# Mutating a nanobody against an Acidilobus protein

The starting design is a nanobody that rests its CDR2 and CDR3 loops on a mostly helical surface of the Nitrosopumilus output domain-containing protein from Acidilobus, shown here possibly as a single domain. None of these binders was made or assayed, and all structures and binding effects are predictions.

Target: MLERGLRRAALGLLADLEVYFRETVGRGFVQYLMEDPVRAYRLAASRYPESLVRAALRAALRLGLGASSADVELAVEMLSTGIPSKFLALLNRAAQ

Starting nanobody: QVQLQESGGGLVQAGGSLRLSCAASGGTRRPNDMGWFRQAPGKEREFVAASNRLGGFTYYADSVRGRFTISRDNAKNTVYLEMNSLKPEDTAVYYCAARTRIKQGLRDEEQYDFWGQGTQVTVSS

The two are predicted to dock like this:
Amino acid sequence: MLERGLRRAALGLLADLEVYFRETVGRGFVQYLMEDPVRAYRLAASRYPESLVRAALRAALRLGLGASSADVELAVEMLSTGIPSKFLALLNRAAQ
Amino acid sequence: QVQLQESGGGLVQAGGSLRLSCAASGGTRRPNDMGWFRQAPGKEREFVAASNRLGGFTYYADSVRGRFTISRDNAKNTVYLEMNSLKPEDTAVYYCAARTRIKQGLRDEEQYDFWGQGTQVTVSS
């Protein structure tokens, strides 16, 4: 129950993030994330609770890239500390 | 490595339109990000527009948003810049740029590895 509620809140936040980013930077969240993932994370976390932003990012990576849970967890963890390298590696793998 | 060939520049009156093309060839990997930068005389080169292959997103400088449209033909590894409602301020050499890896700094010229020779666009009053 609690975990399902957090998952639903994370998916709902993805929709809110798309609107918020379009209004704030003129581009949707996913589009801005692909442009500058560290800034996208920081902007999202300045507006929303960080734990929910991380959950929304995990959902975006799973739905958008089909990445494994382990890869997604690591990419989001590193991104939250300002390190985009694992996130970028996932994108480059998907672009192959 | 990757070679970029621009075409489509020229002289046009204010309010007119031009369409630039840039074809990528060579290299072992298709470019992921392709875009356009421009440099007016005496000014630094500035970002105009970019398109990524993964995701299919397009990105624009604020000064051209709504007037320019970037599009891409992935089968031909070619990017296009349709420029409408041209102003004298758009006069510049337009450079095609590409990179094969996704990196931060999509708007930063230093993050692009391959460059065309440039094509002149001149907009008269």

Numbering is sequential along each chain and follows no antibody scheme. In CDR2, Leu54 lies against target Met34, Leu91, Ala94 and Ala95, while Phe57, Thr58 and Tyr59 gather around target Gln31. In CDR3, Ile102 meets target Leu91 and Asn92, and Arg107 forms a salt bridge with target Glu35.

## Mutant 1

Problem: What does threonine in place of Ile102 do?

Solution: It is predicted to bind far worse, and the start remains the working design. Isoleucine packs against target Leu91 and Asn92, and its backbone hydrogen-bonds to the latter. With threonine, no reliable pose emerges, which suggests that this spot needs a larger, nonpolar side chain.

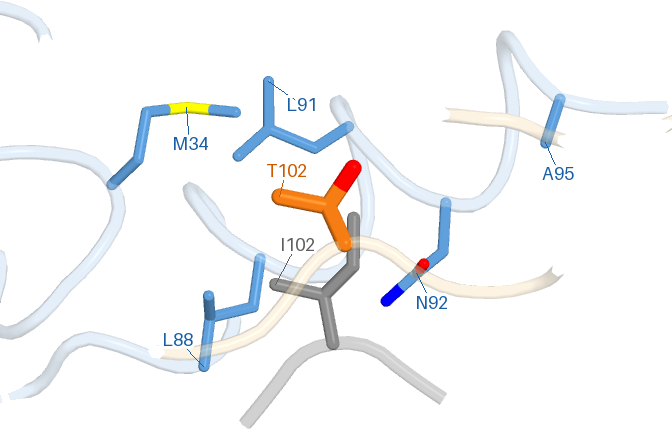
Threonine in place of Ile102 near target Leu91 and Asn92, with the old side chain gray, the new one orange and target residues blue. In every panel, a dashed line is a polar contact in that particular model; a bond that most other predictions lack is treated as absent in the text.

## Mutant 2

Problem: How does phenylalanine in place of Leu54 fare?

Solution: It is expected to enhance affinity and becomes the working design. The ring keeps target Met34, Ala94 and Ala95 and trades Leu91 for Leu65. Fuller coverage of this hydrophobic patch probably outweighs the loss of binder Arg53's hydrogen bond to the target's Ala95 backbone.

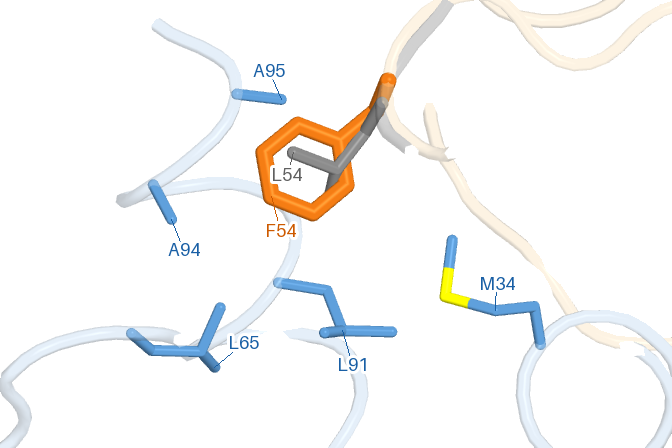
Phenylalanine in place of Leu54, with target Met34, Leu65, Leu91, Ala94 and Ala95.

## Mutant 3

Problem: What follows from serine in place of Arg101 and tyrosine in place of Arg107?

Solution: The pair is predicted to destabilize the complex greatly and is dropped. Arg101 lies against target Asn92, and Arg107 pairs with target Glu35, despite the like charge of target Arg27 nearby. The mutant has no dependable pose, and either mutation could be responsible.

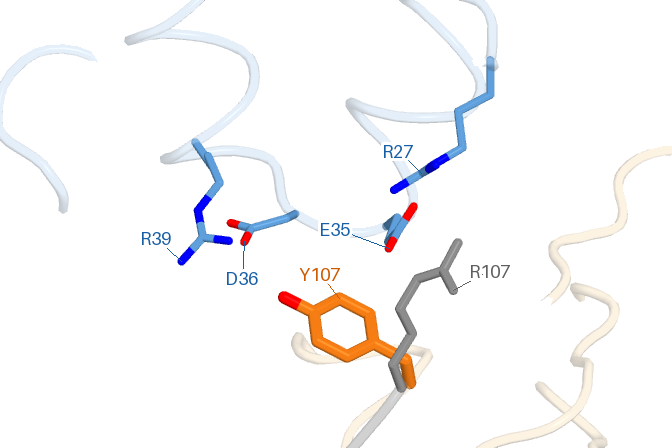
Tyrosine in place of Arg107, laid onto the earlier pose beside target Arg27 and Glu35.

## Mutant 4

Problem: What about glutamine in place of Arg101 and tryptophan in place of Arg107?

Solution: This mutant is predicted to bind much worse and is set aside. Its placement is again uncertain. Both side chains are fairly large but neutral, so size apparently cannot make up for losing both arginines.

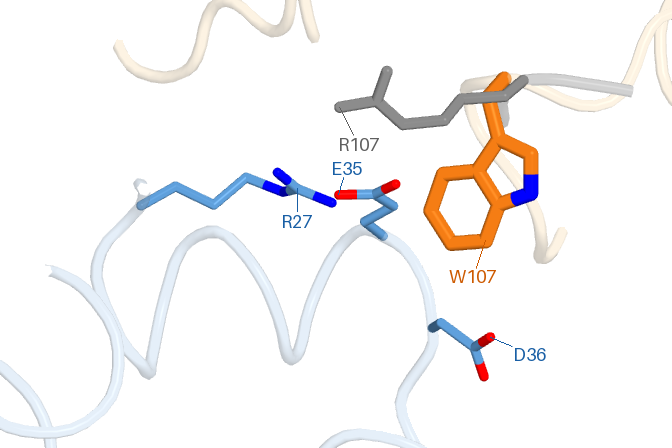
Tryptophan in place of Arg107, laid onto the earlier pose beside target Arg27 and Glu35.

## Mutant 5

Problem: How do tyrosine in place of Asn52 and serine in place of Arg53 affect binding?

Solution: They are expected to reduce affinity and are not kept. Tyrosine packs against target Gln31 and Met34, which asparagine hardly reaches, but the nanobody shifts. Its Phe54 leaves target Ala94 and Ala95 for Val30 and Ala60, and its Phe57 loses target Gln31. The new packing may not repay that displacement.

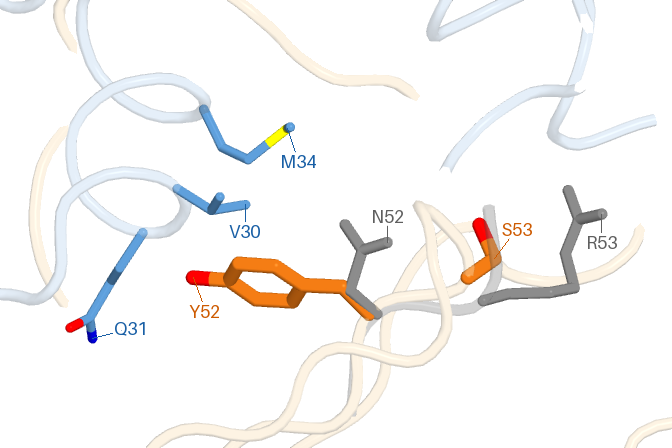
Tyrosine in place of Asn52 and serine in place of Arg53 near target Gln31 and Met34, with the old binder laid onto the new pose.

## Mutant 6

Problem: What happens with proline in place of Gly105 and methionine in place of Leu106?

Solution: A large drop in affinity is predicted, so the working design stands. The original residues only graze target Glu35, yet the mutant finds no convincing pose. Proline might restrict a CDR3 bend that glycine allows, though its effect is not isolated.

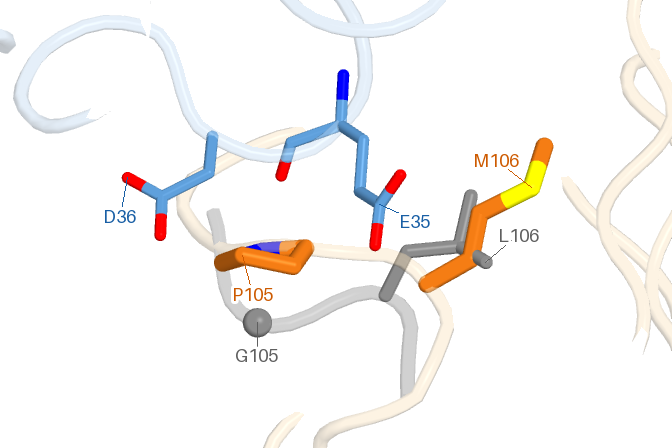
Proline in place of Gly105 and methionine in place of Leu106, laid onto the earlier pose near target Glu35 and Asp36.

## Mutant 7

Problem: What comes of arginine in place of Asn52 and leucine in place of Gly55?

Solution: Together they are predicted to stabilize the complex, and both enter the working design. Arginine hydrogen-bonds to the backbone of target Met34, while leucine, like glycine, only brushes that residue. Arginine's reach is a plausible explanation, but leucine may contribute too.

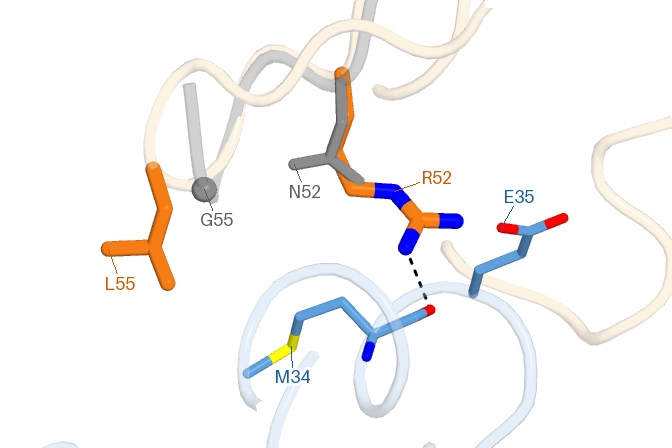
Arginine in place of Asn52 and leucine in place of Gly55, with target Met34 and Glu35.

## Mutant 8

Problem: How do valine in place of Phe54 and proline in place of Arg101 fare?

Solution: The mutant is predicted to bind far worse and is discarded. Valine touches target Met34 and Ala95 but misses Leu65 and Ala94, and proline scarcely meets target Asn92. Both side chains may be too short, even though binder Arg52 and Leu55 gain packing against target Met34.

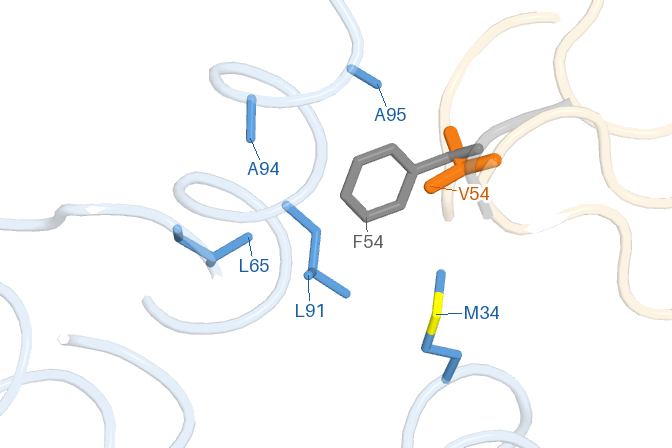
Valine in place of Phe54, with target Met34, Leu65, Ala94 and Ala95.

## Mutant 9

Problem: What do asparagine in place of Gly105 and phenylalanine in place of Leu106 do?

Solution: They are expected to reduce affinity sharply and are left behind. Phenylalanine now packs against target Glu35, while asparagine stays at its fringe. These contacts do not explain the loss, which could involve loop shape.

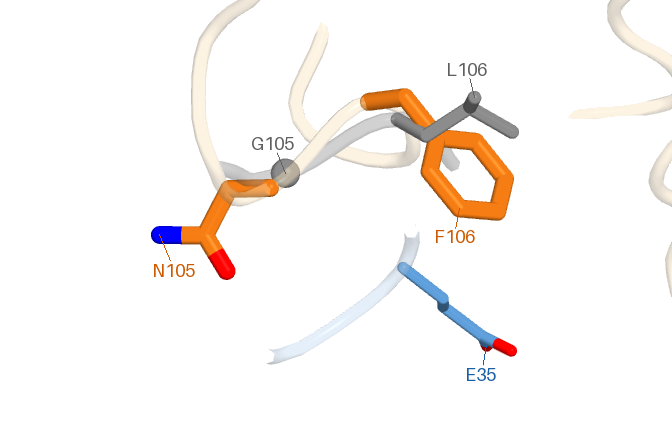
Asparagine in place of Gly105 and phenylalanine in place of Leu106, beside target Glu35.

## Mutant 10

Problem: What is the effect of isoleucine in place of Arg53 and methionine in place of Phe57?

Solution: Weaker binding is predicted, and neither is adopted. In the working design, Arg53 again hydrogen-bonds to the backbone of target Ala95, which isoleucine's side chain cannot do. Methionine retains target Gln31 but loses the ring's contacts with Val30 and Met34. Either loss could matter.

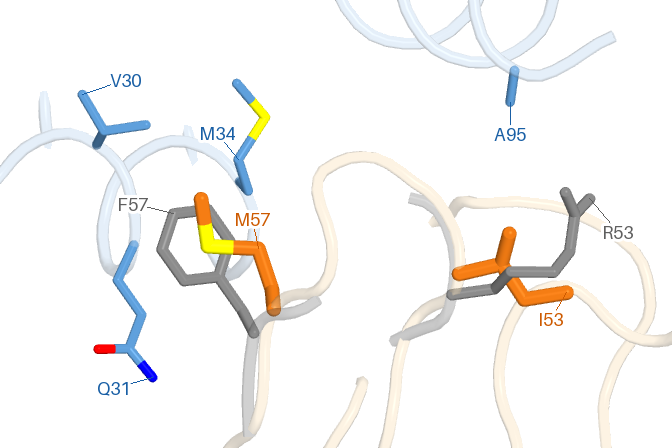
Isoleucine in place of Arg53 and methionine in place of Phe57, with target Val30, Gln31, Met34 and Ala95.

## Mutant 11

Problem: What results from tyrosine in place of Phe57 and glutamine in place of Ile102?

Solution: The complex is predicted to be much less stable, so neither carries forward. Tyrosine preserves phenylalanine's contacts. Glutamine adds a hydrogen bond to the backbone of target Leu91 but stops packing against Asn92. As with threonine, polarity at binder position 102 may be costly, although tyrosine could share the blame.

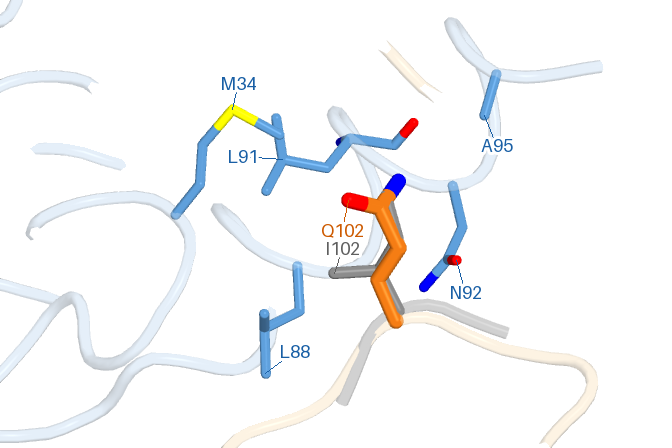
Glutamine in place of Ile102, with target Leu91 and Asn92.

## Mutant 12

Problem: How do glutamine in place of Asn32 and tryptophan in place of Tyr59 affect binding?

Solution: This pair is predicted to bind better and joins the working design. Tryptophan keeps tyrosine's contacts with target Gln31 and Glu35, adds packing against Met34 and hydrogen-bonds to Glu35. Glutamine, in CDR1, remains barely in reach of target Ala95. The broad ring with its NH donor is the likelier contributor, though it is not tried alone.

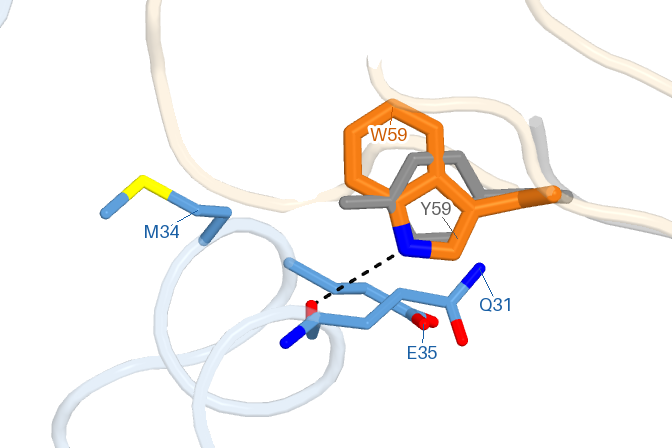
Tryptophan in place of Tyr59, with target Gln31, Met34 and Glu35.

## Mutant 13

Problem: What happens with lysine in place of Arg52 and phenylalanine in place of Trp59?

Solution: Affinity is expected to fall steeply, and the working design is unchanged. Both residues pack against the target, but lysine lacks the hydrogen bond to its Met34 backbone, and phenylalanine lacks those to Gln31 and Glu35. Retaining charge and aromaticity seems insufficient without these bonds.

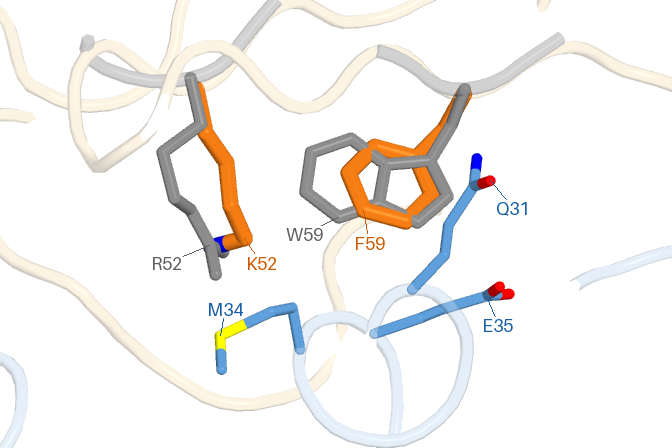
Lysine in place of Arg52 and phenylalanine in place of Trp59, with target Gln31, Met34 and Glu35.

## Mutant 14

Problem: What does valine in place of Phe54 do on its own?

Solution: It is predicted to destabilize the complex severely and is dropped. Valine holds on to target Ala95 but loses Leu65 and Ala94, apparently too small to span the patch. This mutation could by itself account for the outcome of mutant 8.

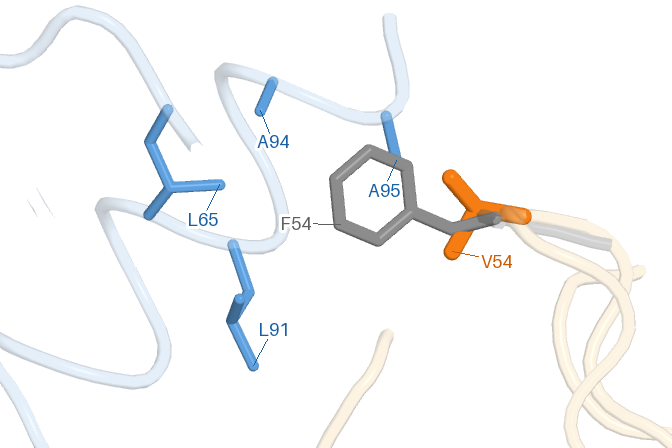
Valine in place of Phe54, with target Leu65, Ala94 and Ala95.

## Mutant 15

Problem: What follows from proline in place of Gln32 and threonine in place of Arg101?

Solution: Much weaker binding is predicted, and both are discarded. Proline loses a faint contact with target Ala95, and threonine hardly reaches target Asn92. Lost arginine packing, a distorted CDR1 or both may be the cause.

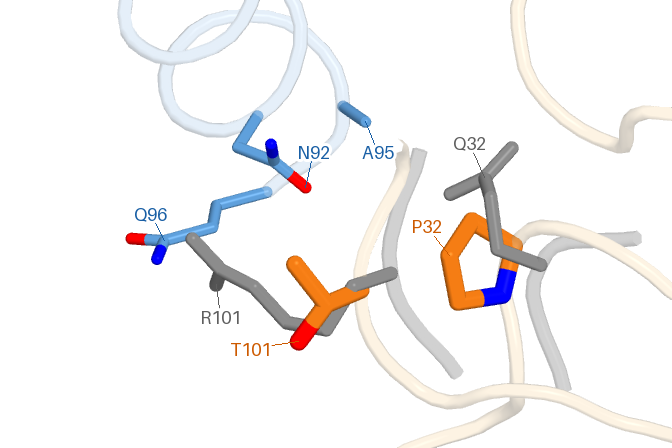
Proline in place of Gln32 and threonine in place of Arg101, with target Asn92 and Ala95.

## Mutant 16

Problem: How does proline in place of Arg107 fare?

Solution: It is expected to reduce affinity, so arginine stays. Proline still packs against target Glu35 and removes the like charge near target Arg27, but forms no salt bridge. The bridge seems worth more than the repulsion costs, though proline may also alter the loop.

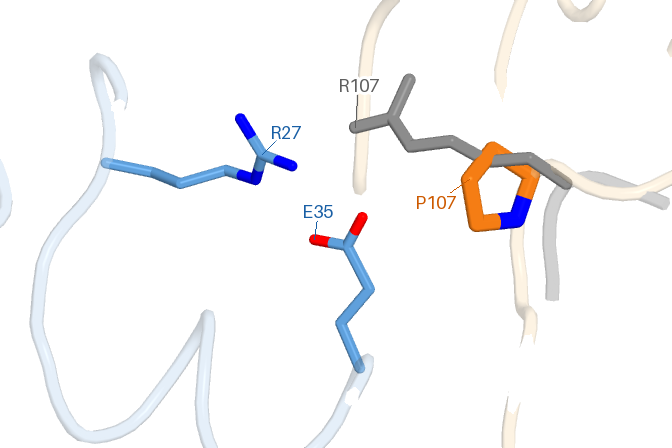
Proline in place of Arg107, with target Arg27 and Glu35.

## Mutant 17

Problem: What do glutamine in place of Phe54 and tyrosine in place of Arg107 do?

Solution: The mutant is predicted to bind worse and is not kept. Glutamine loses target Leu65 and Ala94 but hydrogen-bonds to the Leu91 backbone, and tyrosine replaces the salt bridge to target Glu35 with a hydrogen bond. These bonds may explain why the loss is milder than with valine at binder position 54.

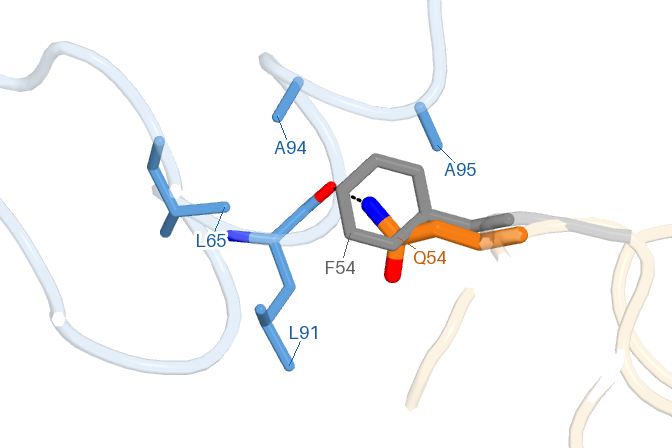
Glutamine in place of Phe54, with target Leu65, Leu91, Ala94 and Ala95.

## What the target wants

The best design is mutant 12, which carries Gln32, Arg52, Phe54, Leu55 and Trp59. It is predicted to bind far better than the start, with a confidently modelled interface.

Final nanobody: QVQLQESGGGLVQAGGSLRLSCAASGGTRRPQDMGWFRQAPGKEREFVAASRRFLGFTWYADSVRGRFTISRDNAKNTVYLEMNSLKPEDTAVYYCAARTRIKQGLRDEEQYDFWGQGTQVTVSS

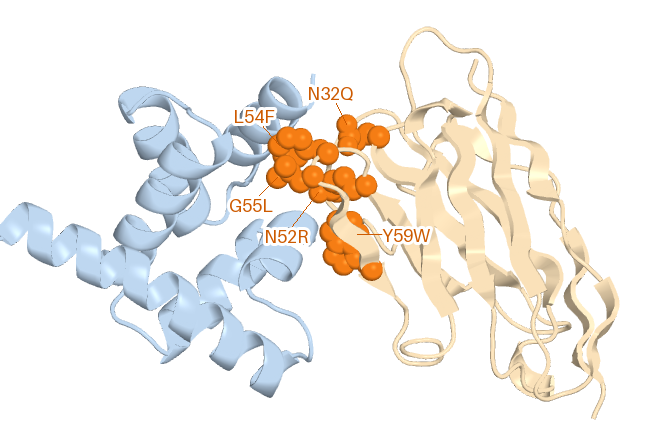
The final complex, with the target pale blue, the binder pale orange and side chains that differ from the start as orange spheres.

The predictions favor a large hydrophobic ring at binder position 54, spanning target Leu65, Ala94 and Ala95, and isoleucine at 102, against target Leu91 and Asn92. They also favor arginine at 107 for its salt bridge to target Glu35.

Paired mutations give less direct support for tryptophan at 59, bonding to target Gln31 and Glu35, and phenylalanine at 57, covering target Val30, Gln31 and Met34. The same holds for arginines at 52 and 53, which reach the target's backbone, and at 101, against its Asn92.

The predictions argue against a small side chain at 54, a polar one at 102, replacing Gly105 and Leu106 together, and giving up the hydrogen bonds at 52 and 59 for packing alone.